Minibinder design against an Agarivorans adenosylcobalamin biosynthesis protein

The target is the bifunctional adenosylcobalamin biosynthesis protein from Agarivorans, possibly just one domain of it.

Target sequence: MMISLVLGGIRSGKSAWAEQQFKSNSELKPVYIATAKASDEEMSQRIAHHRSLRKASFETHELDYSKEVLSQVVLSYAAKKQPILLECMSTWLGWWLCTNKSVDQQLLDIQQQSATLLASLDELDSDLVIVSNEVGLGLVSDNAMGRRFADELGRLNQALAAKADKVVFVSAGLPLVLKE

Starting binder: MTFKEMVKQAEELYDFLAVNIRYYAKDNPELLKQAEEVLEGLKKVLEEYRKNGGDEEKLRELMIMHFILLDAIDEGDEELVEIVLDGIRKKAAQ

Co-folded model of the target and the binder:
């Protein structure tokens, strides 16, 4: 079992690099867990179809926030010994910032969900590759929501890096190993 | 959170999206035209909601779609960008 965190800026090549870490193997098809799902059924079907064609070597699981929790989905696939590609932590945080709760409650929910996810990593029985954005390496809006997003993503990335066995920063399509 | 506060958050997210999609599409005139039409329609919905209120669930769905669009931009998946832009357009028009 190995946990890898893959970081990079917008269009750094981090997604392609993360995908390449999975062997083409007929025994265990890896699962791609997408952290953003449209709630509109027509749109969800179009996106799911596109993803299935683009990531044909993966089983695709789109996280449905109304029915499931990310940590439990990760553990369920790990129990099957399936290698897991989790992409992306920034859209996962984005979703929590879009609930109809107060800002204070949104931040408490993020803290609880992050702690639950981090705890589940201690129990993992399969390989996991997590993709996330490196804060400050993209176009950033100067408003309160953007600042909150950057702060919370930075905190999450630090906590994930502490749990990961390997941390890779991808720049211009090239990996720089930060931890192994 | 009040609906008015939710609209303010949606307006902040709109600003973030607009910067990213315009930059992404800057060298693709057809995509930029699609993006500008979507941004204009979305801006009108947000202005209407700020003044007169509106459908909270629709607003949440639009906000979620912004993050899906940002993810598509981040990956450089132009076909997905087009799919999501079309979806935002349709949802905003409902």
């Amino acid at each position: 079992m190995m946990i890898s965190l893959v970081l990079g800026g917008i269009r750094s090549g981090k997604s392609a690099w993360a995908e390449q870490q999975f062997k083409s193997n007929s025994e265990l098809k890896p699962v791609y867990i997408a952290t953003a799902k449209a709630s509109d059924e027509e749109m969800s079907q179009r996106i799911a179809h596109h993803r299935s064609l683009r990531k044909a070597s993966f089983e695709t699981h789109e996280l449905d926030y109304s029915k499931e929790v990310l940590s439990q989905v990760v553990l369920s696939y790990a129990a099957k010994k399936q290698p897991i590609l989790l992409e992306c932590m920034s859209t996962w945080l984005g979703w929590w910032l879009c609930t109809n709760k107060s800002v204070d409650q949104q931040l408490l929910d993020i803290q609880q969900q992050s702690a639950t996810l981090l705890a589940s990593l201690d129990e993992l029985d399969s390989d996991l590759v997590i993709v996330s954005n490196e804060v400050g390496l993209g176009l950033v809006s100067d408003n309160a929501m953007g600042r909150r997003f950057a702060d919370e993503l930075g905190r999450l990335n630090q906590a994930l890096a502490a749990k990961a066995d390997k941390v890779v920063f991808v720049s211009a399509g090239l990996p720089l190993v930060l931890k192994e | 959170m009040t609906f008015k506060e939710m609209v303010k958050q949606a307006e902040e997210l709109y600003d973030f999206l607009a910067v990213n999609i315009r930059y992404y599409a800057k060298d693709n005139p057809e995509l930029l035209k699609q993006a500008e039409e979507v941004l204009e329609g979305l801006k009108k919905v947000l202005e209407e909601y700020r003044k007169n209120g509106g459908d909270e669930e629709k607003l949440r769905e639009l906000m979620i779609m912004h993050f899906i669009l940002l993810d598509a931009i981040d990956e450089g998946d132009e076909e997905l960008v087009e799919i999501v832009l079309d979806g935002i357009r349709k949802k905003a028009a409902q």

All structures and changes in binding described here are computed predictions, not measurements.

Trial 1 changes the binder's Asn20 to Phe and ranks about level with the template, the best design so far. Asn20, in helix 1, only grazes the target's Ile10 and Leu139. The ring rests against Leu139, but this hydrophobic contact brings no net gain.

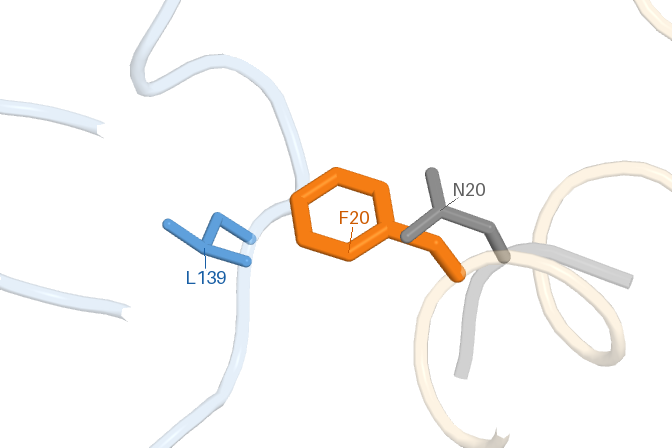
Asn20 to Phe beside the target's Leu139, with the old side chain gray, the new one orange and target residues blue. These views use one predicted model apiece and draw its polar contacts as dashes; only those that persist from model to model count as bonds in the text.

Trial 2, Tyr24 to Ile in helix 1, also leaves the ranking about unchanged. Tyrosine lies against the target's Arg11. Isoleucine keeps that contact, adds Ile10 and forms a backbone hydrogen bond with Arg11, so the aromatic ring seems dispensable.

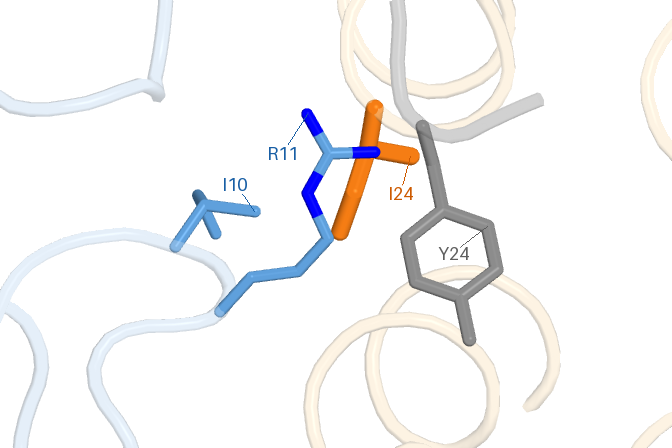
Tyr24 to Ile, with the target's Ile10 and Arg11.

Trial 3 combines Met6 to Arg with Ile68 to Phe, and the design ranks higher. Met6 in helix 1 has no lasting contact, whereas arginine hydrogen-bonds to the target's Asn100 and the backbone of Thr99. In helix 3, Phe68 keeps the isoleucine's contacts with the target's Ala36, Lys37 and Ile47 and trades Ala38 for Met43. A long hydrogen-bond donor plausibly suits the polar loop, and a broad ring the largely nonpolar patch, but their contributions cannot be separated. Both replacements enter the template.

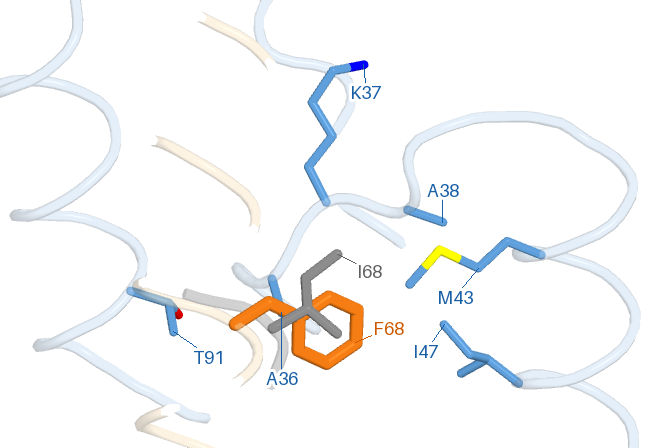
Ile68 to Phe among the target's Ala36, Lys37, Ala38, Met43 and Ile47.

With Phe67 to Trp and Ile83 to Gln, trial 4 ranks lower. Phe67 in helix 3 touches the target's Gly94, Cys98, Met145 and Phe149. Tryptophan gains a hydrogen bond to the Gly94 backbone but loses Cys98 and Met145. In helix 4, Ile83 leans on the target's Arg46 and His50, which glutamine hardly reaches. Poorer nonpolar packing at either position could be responsible.

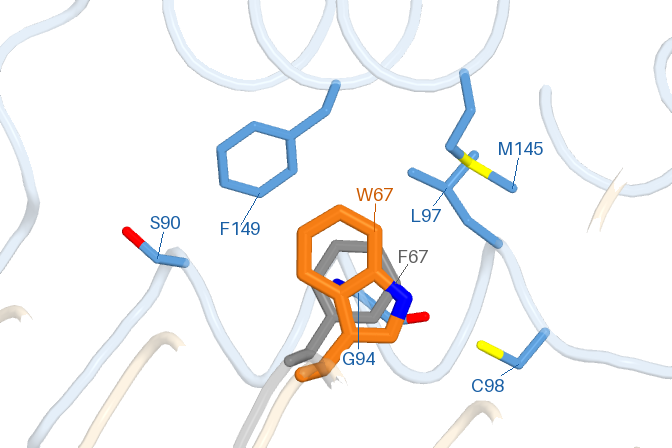
Phe67 to Trp near the target's Gly94, Cys98, Met145 and Phe149.

Trial 5 tries Asn20 to Ser and ranks much like the template. The small serine has no persistent target contact, which suggests that asparagine's faint touches on the target's Ile10 and Leu139 are worth little.

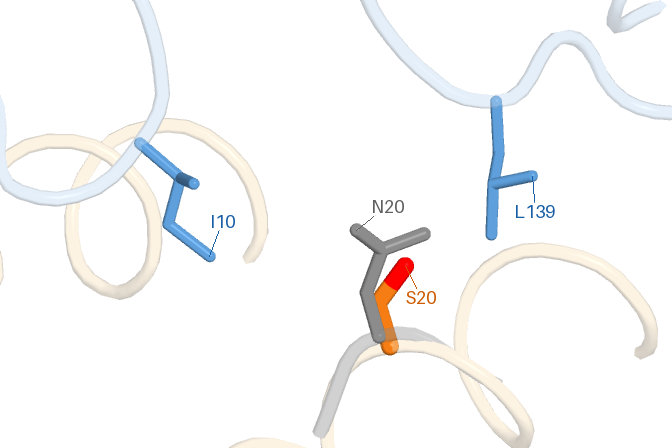
Asn20 to Ser, with the target's Ile10 and Leu139.

In trial 6, Glu12 to Leu lowers the ranking. Both side chains sit in helix 1 against the target's Asn143 and Met145, and a backbone hydrogen bond with Asn143 survives. Leucine, however, has no carboxylate to accept glutamate's hydrogen bond from the Met145 backbone. That loss is a plausible cause, although the binder's Phe67 also slips off Met145.

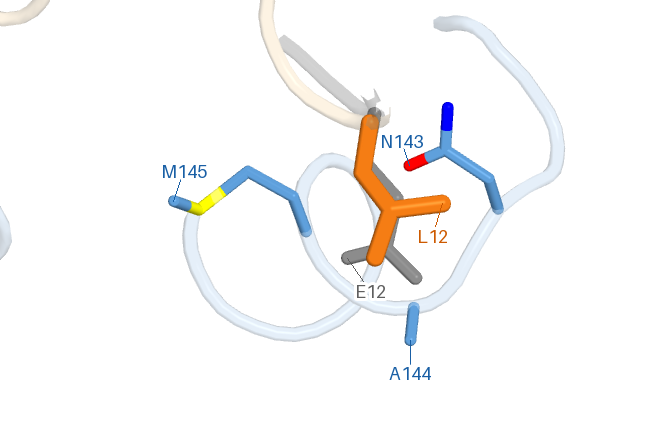
Glu12 to Leu beside the target's Asn143, Ala144 and Met145.

Asp74 to Glu, in trial 7, makes little difference to the ranking. The longer acid in helix 3 keeps the salt bridge to the target's Lys14, the hydrogen bond to Asn133 and the contact with Ile10, while hydrogen bonds to the Ile10 and Arg11 backbones disappear. Retaining the charge may be enough. The binder's Glu12 also loses its bond to Met145 here, so that bond is not always decisive.

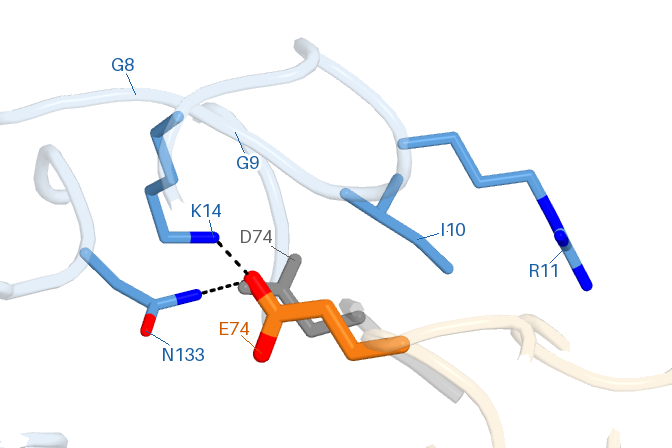
Asp74 to Glu, with the target's Ile10, Arg11, Lys14 and Asn133.

Trial 8 makes the replacement Asn20 to Pro and ranks higher. Proline only brushes the target's Ile10, so its own contacts do not explain the result. Elsewhere, the binder's Gln9 gains the target's Met145 and Phe16 gains Phe149, while a few other contacts fade. Proline restricts the backbone and lacks an amide hydrogen, so it may reshape helix 1 in a way that asparagine, phenylalanine and serine do not. Pro20 joins the template.

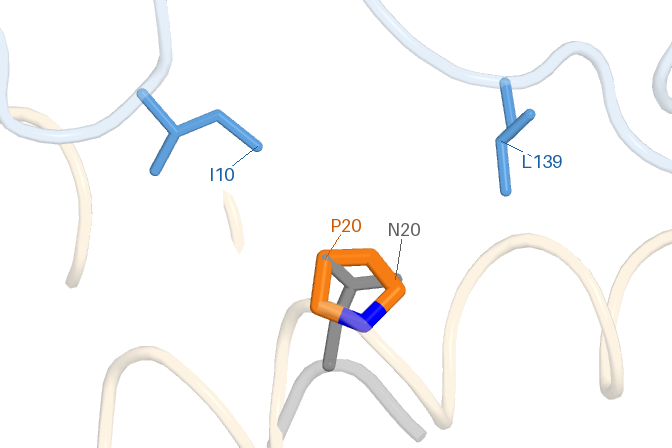
Asn20 to Pro near the target's Ile10 and Leu139.

Trial 9 pairs Arg6 to Gln with Phe68 to Asp and ranks far lower. Glutamine still touches the target's Asn100 but lacks arginine's hydrogen bond to its backbone. Aspartate keeps only Met43 of the ring's partners, giving up Ala36, Lys37 and Ile47. A short, charged side chain is likely a poor match for this hydrophobic patch, though either replacement may contribute.

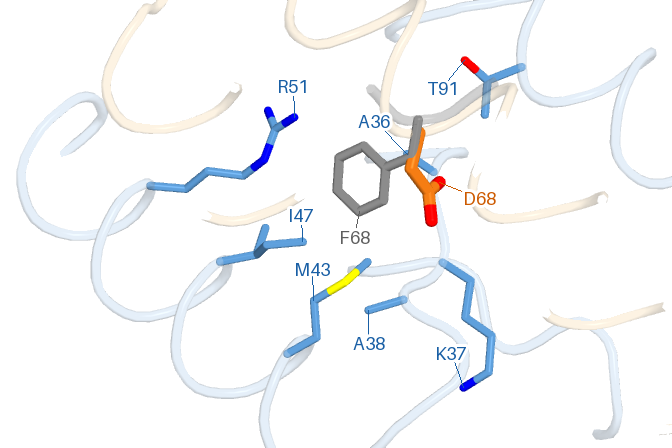
Phe68 to Asp among the target's Ala36, Lys37, Met43 and Ile47.

The ranking holds about steady in trial 10, Asp27 to Met. Both side chains at this loop position barely reach the target's Arg11, so the negative charge appears to add little.

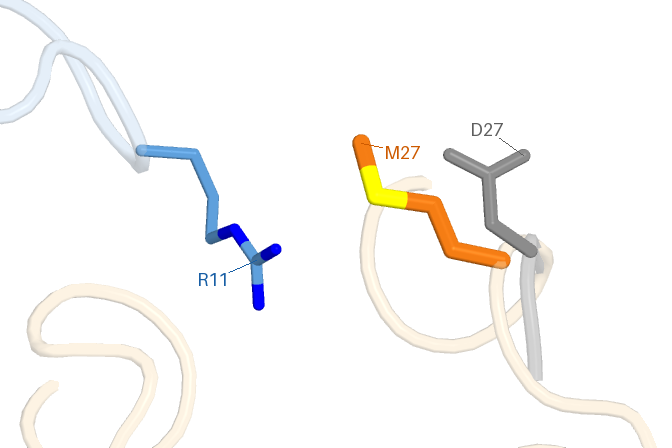
Asp27 to Met beside the target's Arg11.

Trial 11, Phe16 to Leu together with Asp86 to His, ranks on a par with the template. In helix 1, leucine covers the target's Gly146 and Phe149 as phenylalanine does. In helix 4, histidine gives up aspartate's salt bridge to the target's Arg46. Unless the effects cancel, neither the ring nor the bridge is essential.

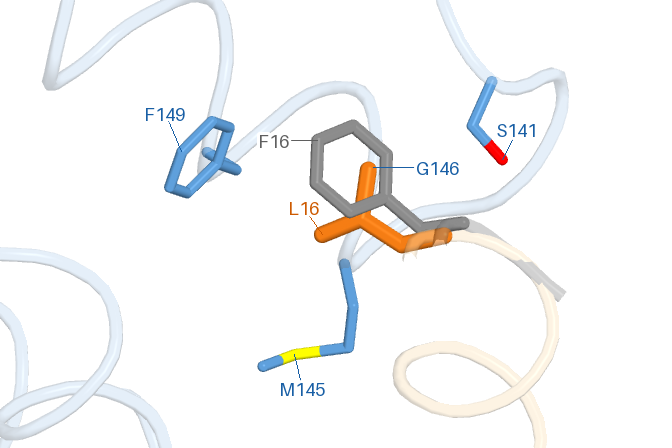
Phe16 to Leu, with the target's Gly146 and Phe149.

Val19 to Lys and Ile64 to Arg make up trial 12, which ranks neither clearly higher nor lower. Val19 in helix 1 has no regular partner, and lysine merely skims the target's Ser141. In helix 3, Arg64 retains isoleucine's contacts with the target's Trp95 and Cys98, perhaps because its long aliphatic stem can stand in for a hydrophobic residue.

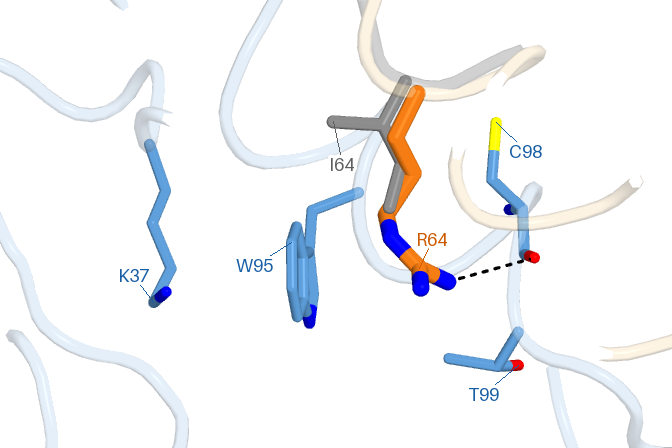
Ile64 to Arg near the target's Trp95 and Cys98.

Trial 13 changes Leu80 to Ser, and the design ranks below the template. Leucine in helix 4 nestles against the target's Ile47. Serine loses that contact and hydrogen-bonds to His50 instead, apparently a poor exchange for hydrophobic packing.

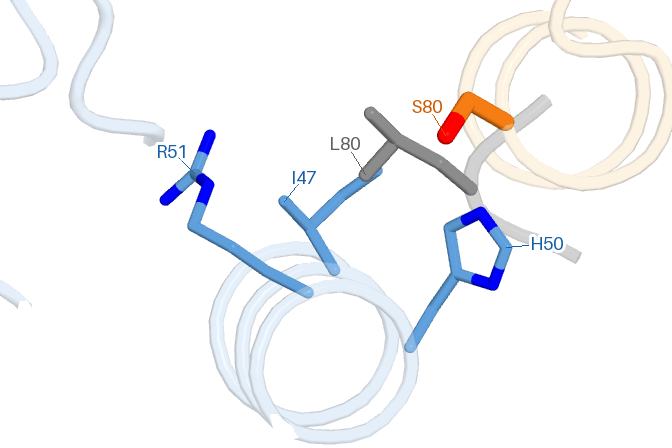
Leu80 to Ser, with the target's Ile47, His50 and Arg51.

Trial 14, Glu56 to Asp in helix 3, ranks roughly the same as the template. Glutamate rests on the target's Asn100, and the shorter aspartate hydrogen-bonds to it. Meanwhile the binder's Arg6 loses its bond to the Asn100 backbone, so the two changes may offset each other.

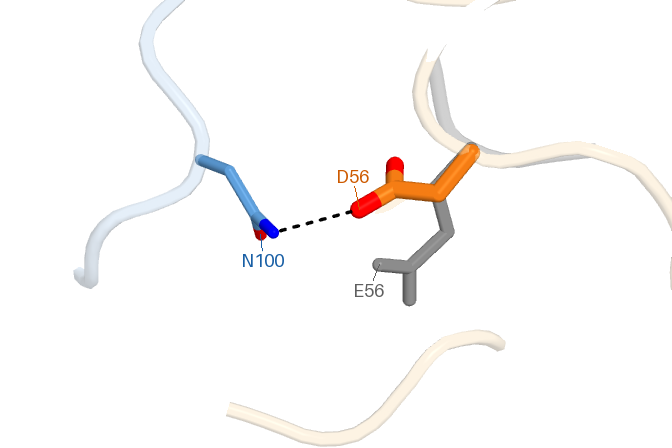
Glu56 to Asp beside the target's Asn100.

Arg6 to Leu with Gly87 to Leu sends trial 15 far lower in the ranking. Leu6 loses arginine's hold on the target's Asn100 and finds no other partner. In helix 4, Gly87 hardly meets the target's Met43, while leucine presses against both Met43 and Ala38. The lost polar contact may matter, or the added bulk may crowd the interface. As in trial 9, removal of Arg6 is not tested alone.

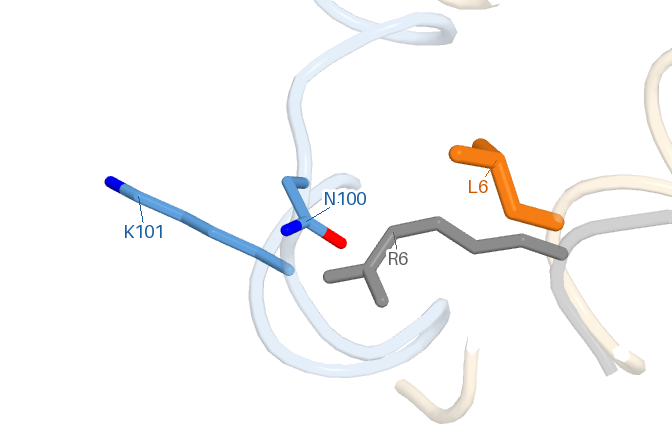
Arg6 to Leu near the target's Asn100 and Lys101.

Trial 16 combines Glu12 to Asp with Asp86 to Asn and ranks lower. Asp12 stays with the target's Asn143 but loses both the contact and the hydrogen bond with Met145. Asn86 drops the salt bridge to the target's Arg46. Since trial 11 tolerates losing that bridge and trial 6 suffers from replacing Glu12 alone, the shortened acid is the likelier cause.

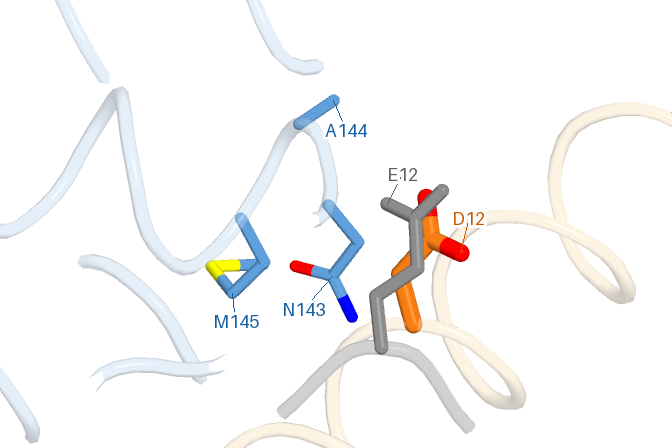
Glu12 to Asp, with the target's Asn143, Ala144 and Met145.

The best design is that of trial 8, carrying Met6 to Arg, Asn20 to Pro and Ile68 to Phe. It ranks far higher than the start, and its interface is predicted with confidence.

Final binder: MTFKERVKQAEELYDFLAVPIRYYAKDNPELLKQAEEVLEGLKKVLEEYRKNGGDEEKLRELMIMHFFLLDAIDEGDEELVEIVLDGIRKKAAQ

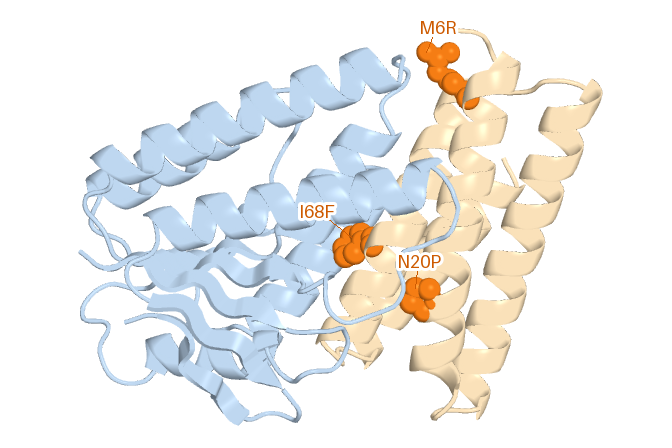
The final complex, with the target pale blue, the binder pale orange and side chains that differ from the start as orange spheres.

Against this target, the predictions favor a hydrophobic center on binder helices 3 and 4. Phe68 and Leu80 cover the target's patch around Met43 and Ile47, Ile83 meets Arg46 and His50, and Phe67 lies over Gly94, Cys98 and Phe149. On helix 1 they favor Glu12, with the length and carboxylate to reach the Met145 backbone, Arg6 facing Asn100, and proline at 20, whose benefit seems indirect. Either acid at 74 can pair with the target's Lys14, and binder positions 16, 19, 24, 27, 56, 64 and 86 appear to allow some variation.

The clearest things to avoid for predicted binding are a small polar residue at 80 and a nonpolar one at 12. Asp at 12 or 68, Trp at 67, Gln at 83, Leu at 87 and removal of Arg6 also appear in lower-ranking designs, though only alongside another replacement.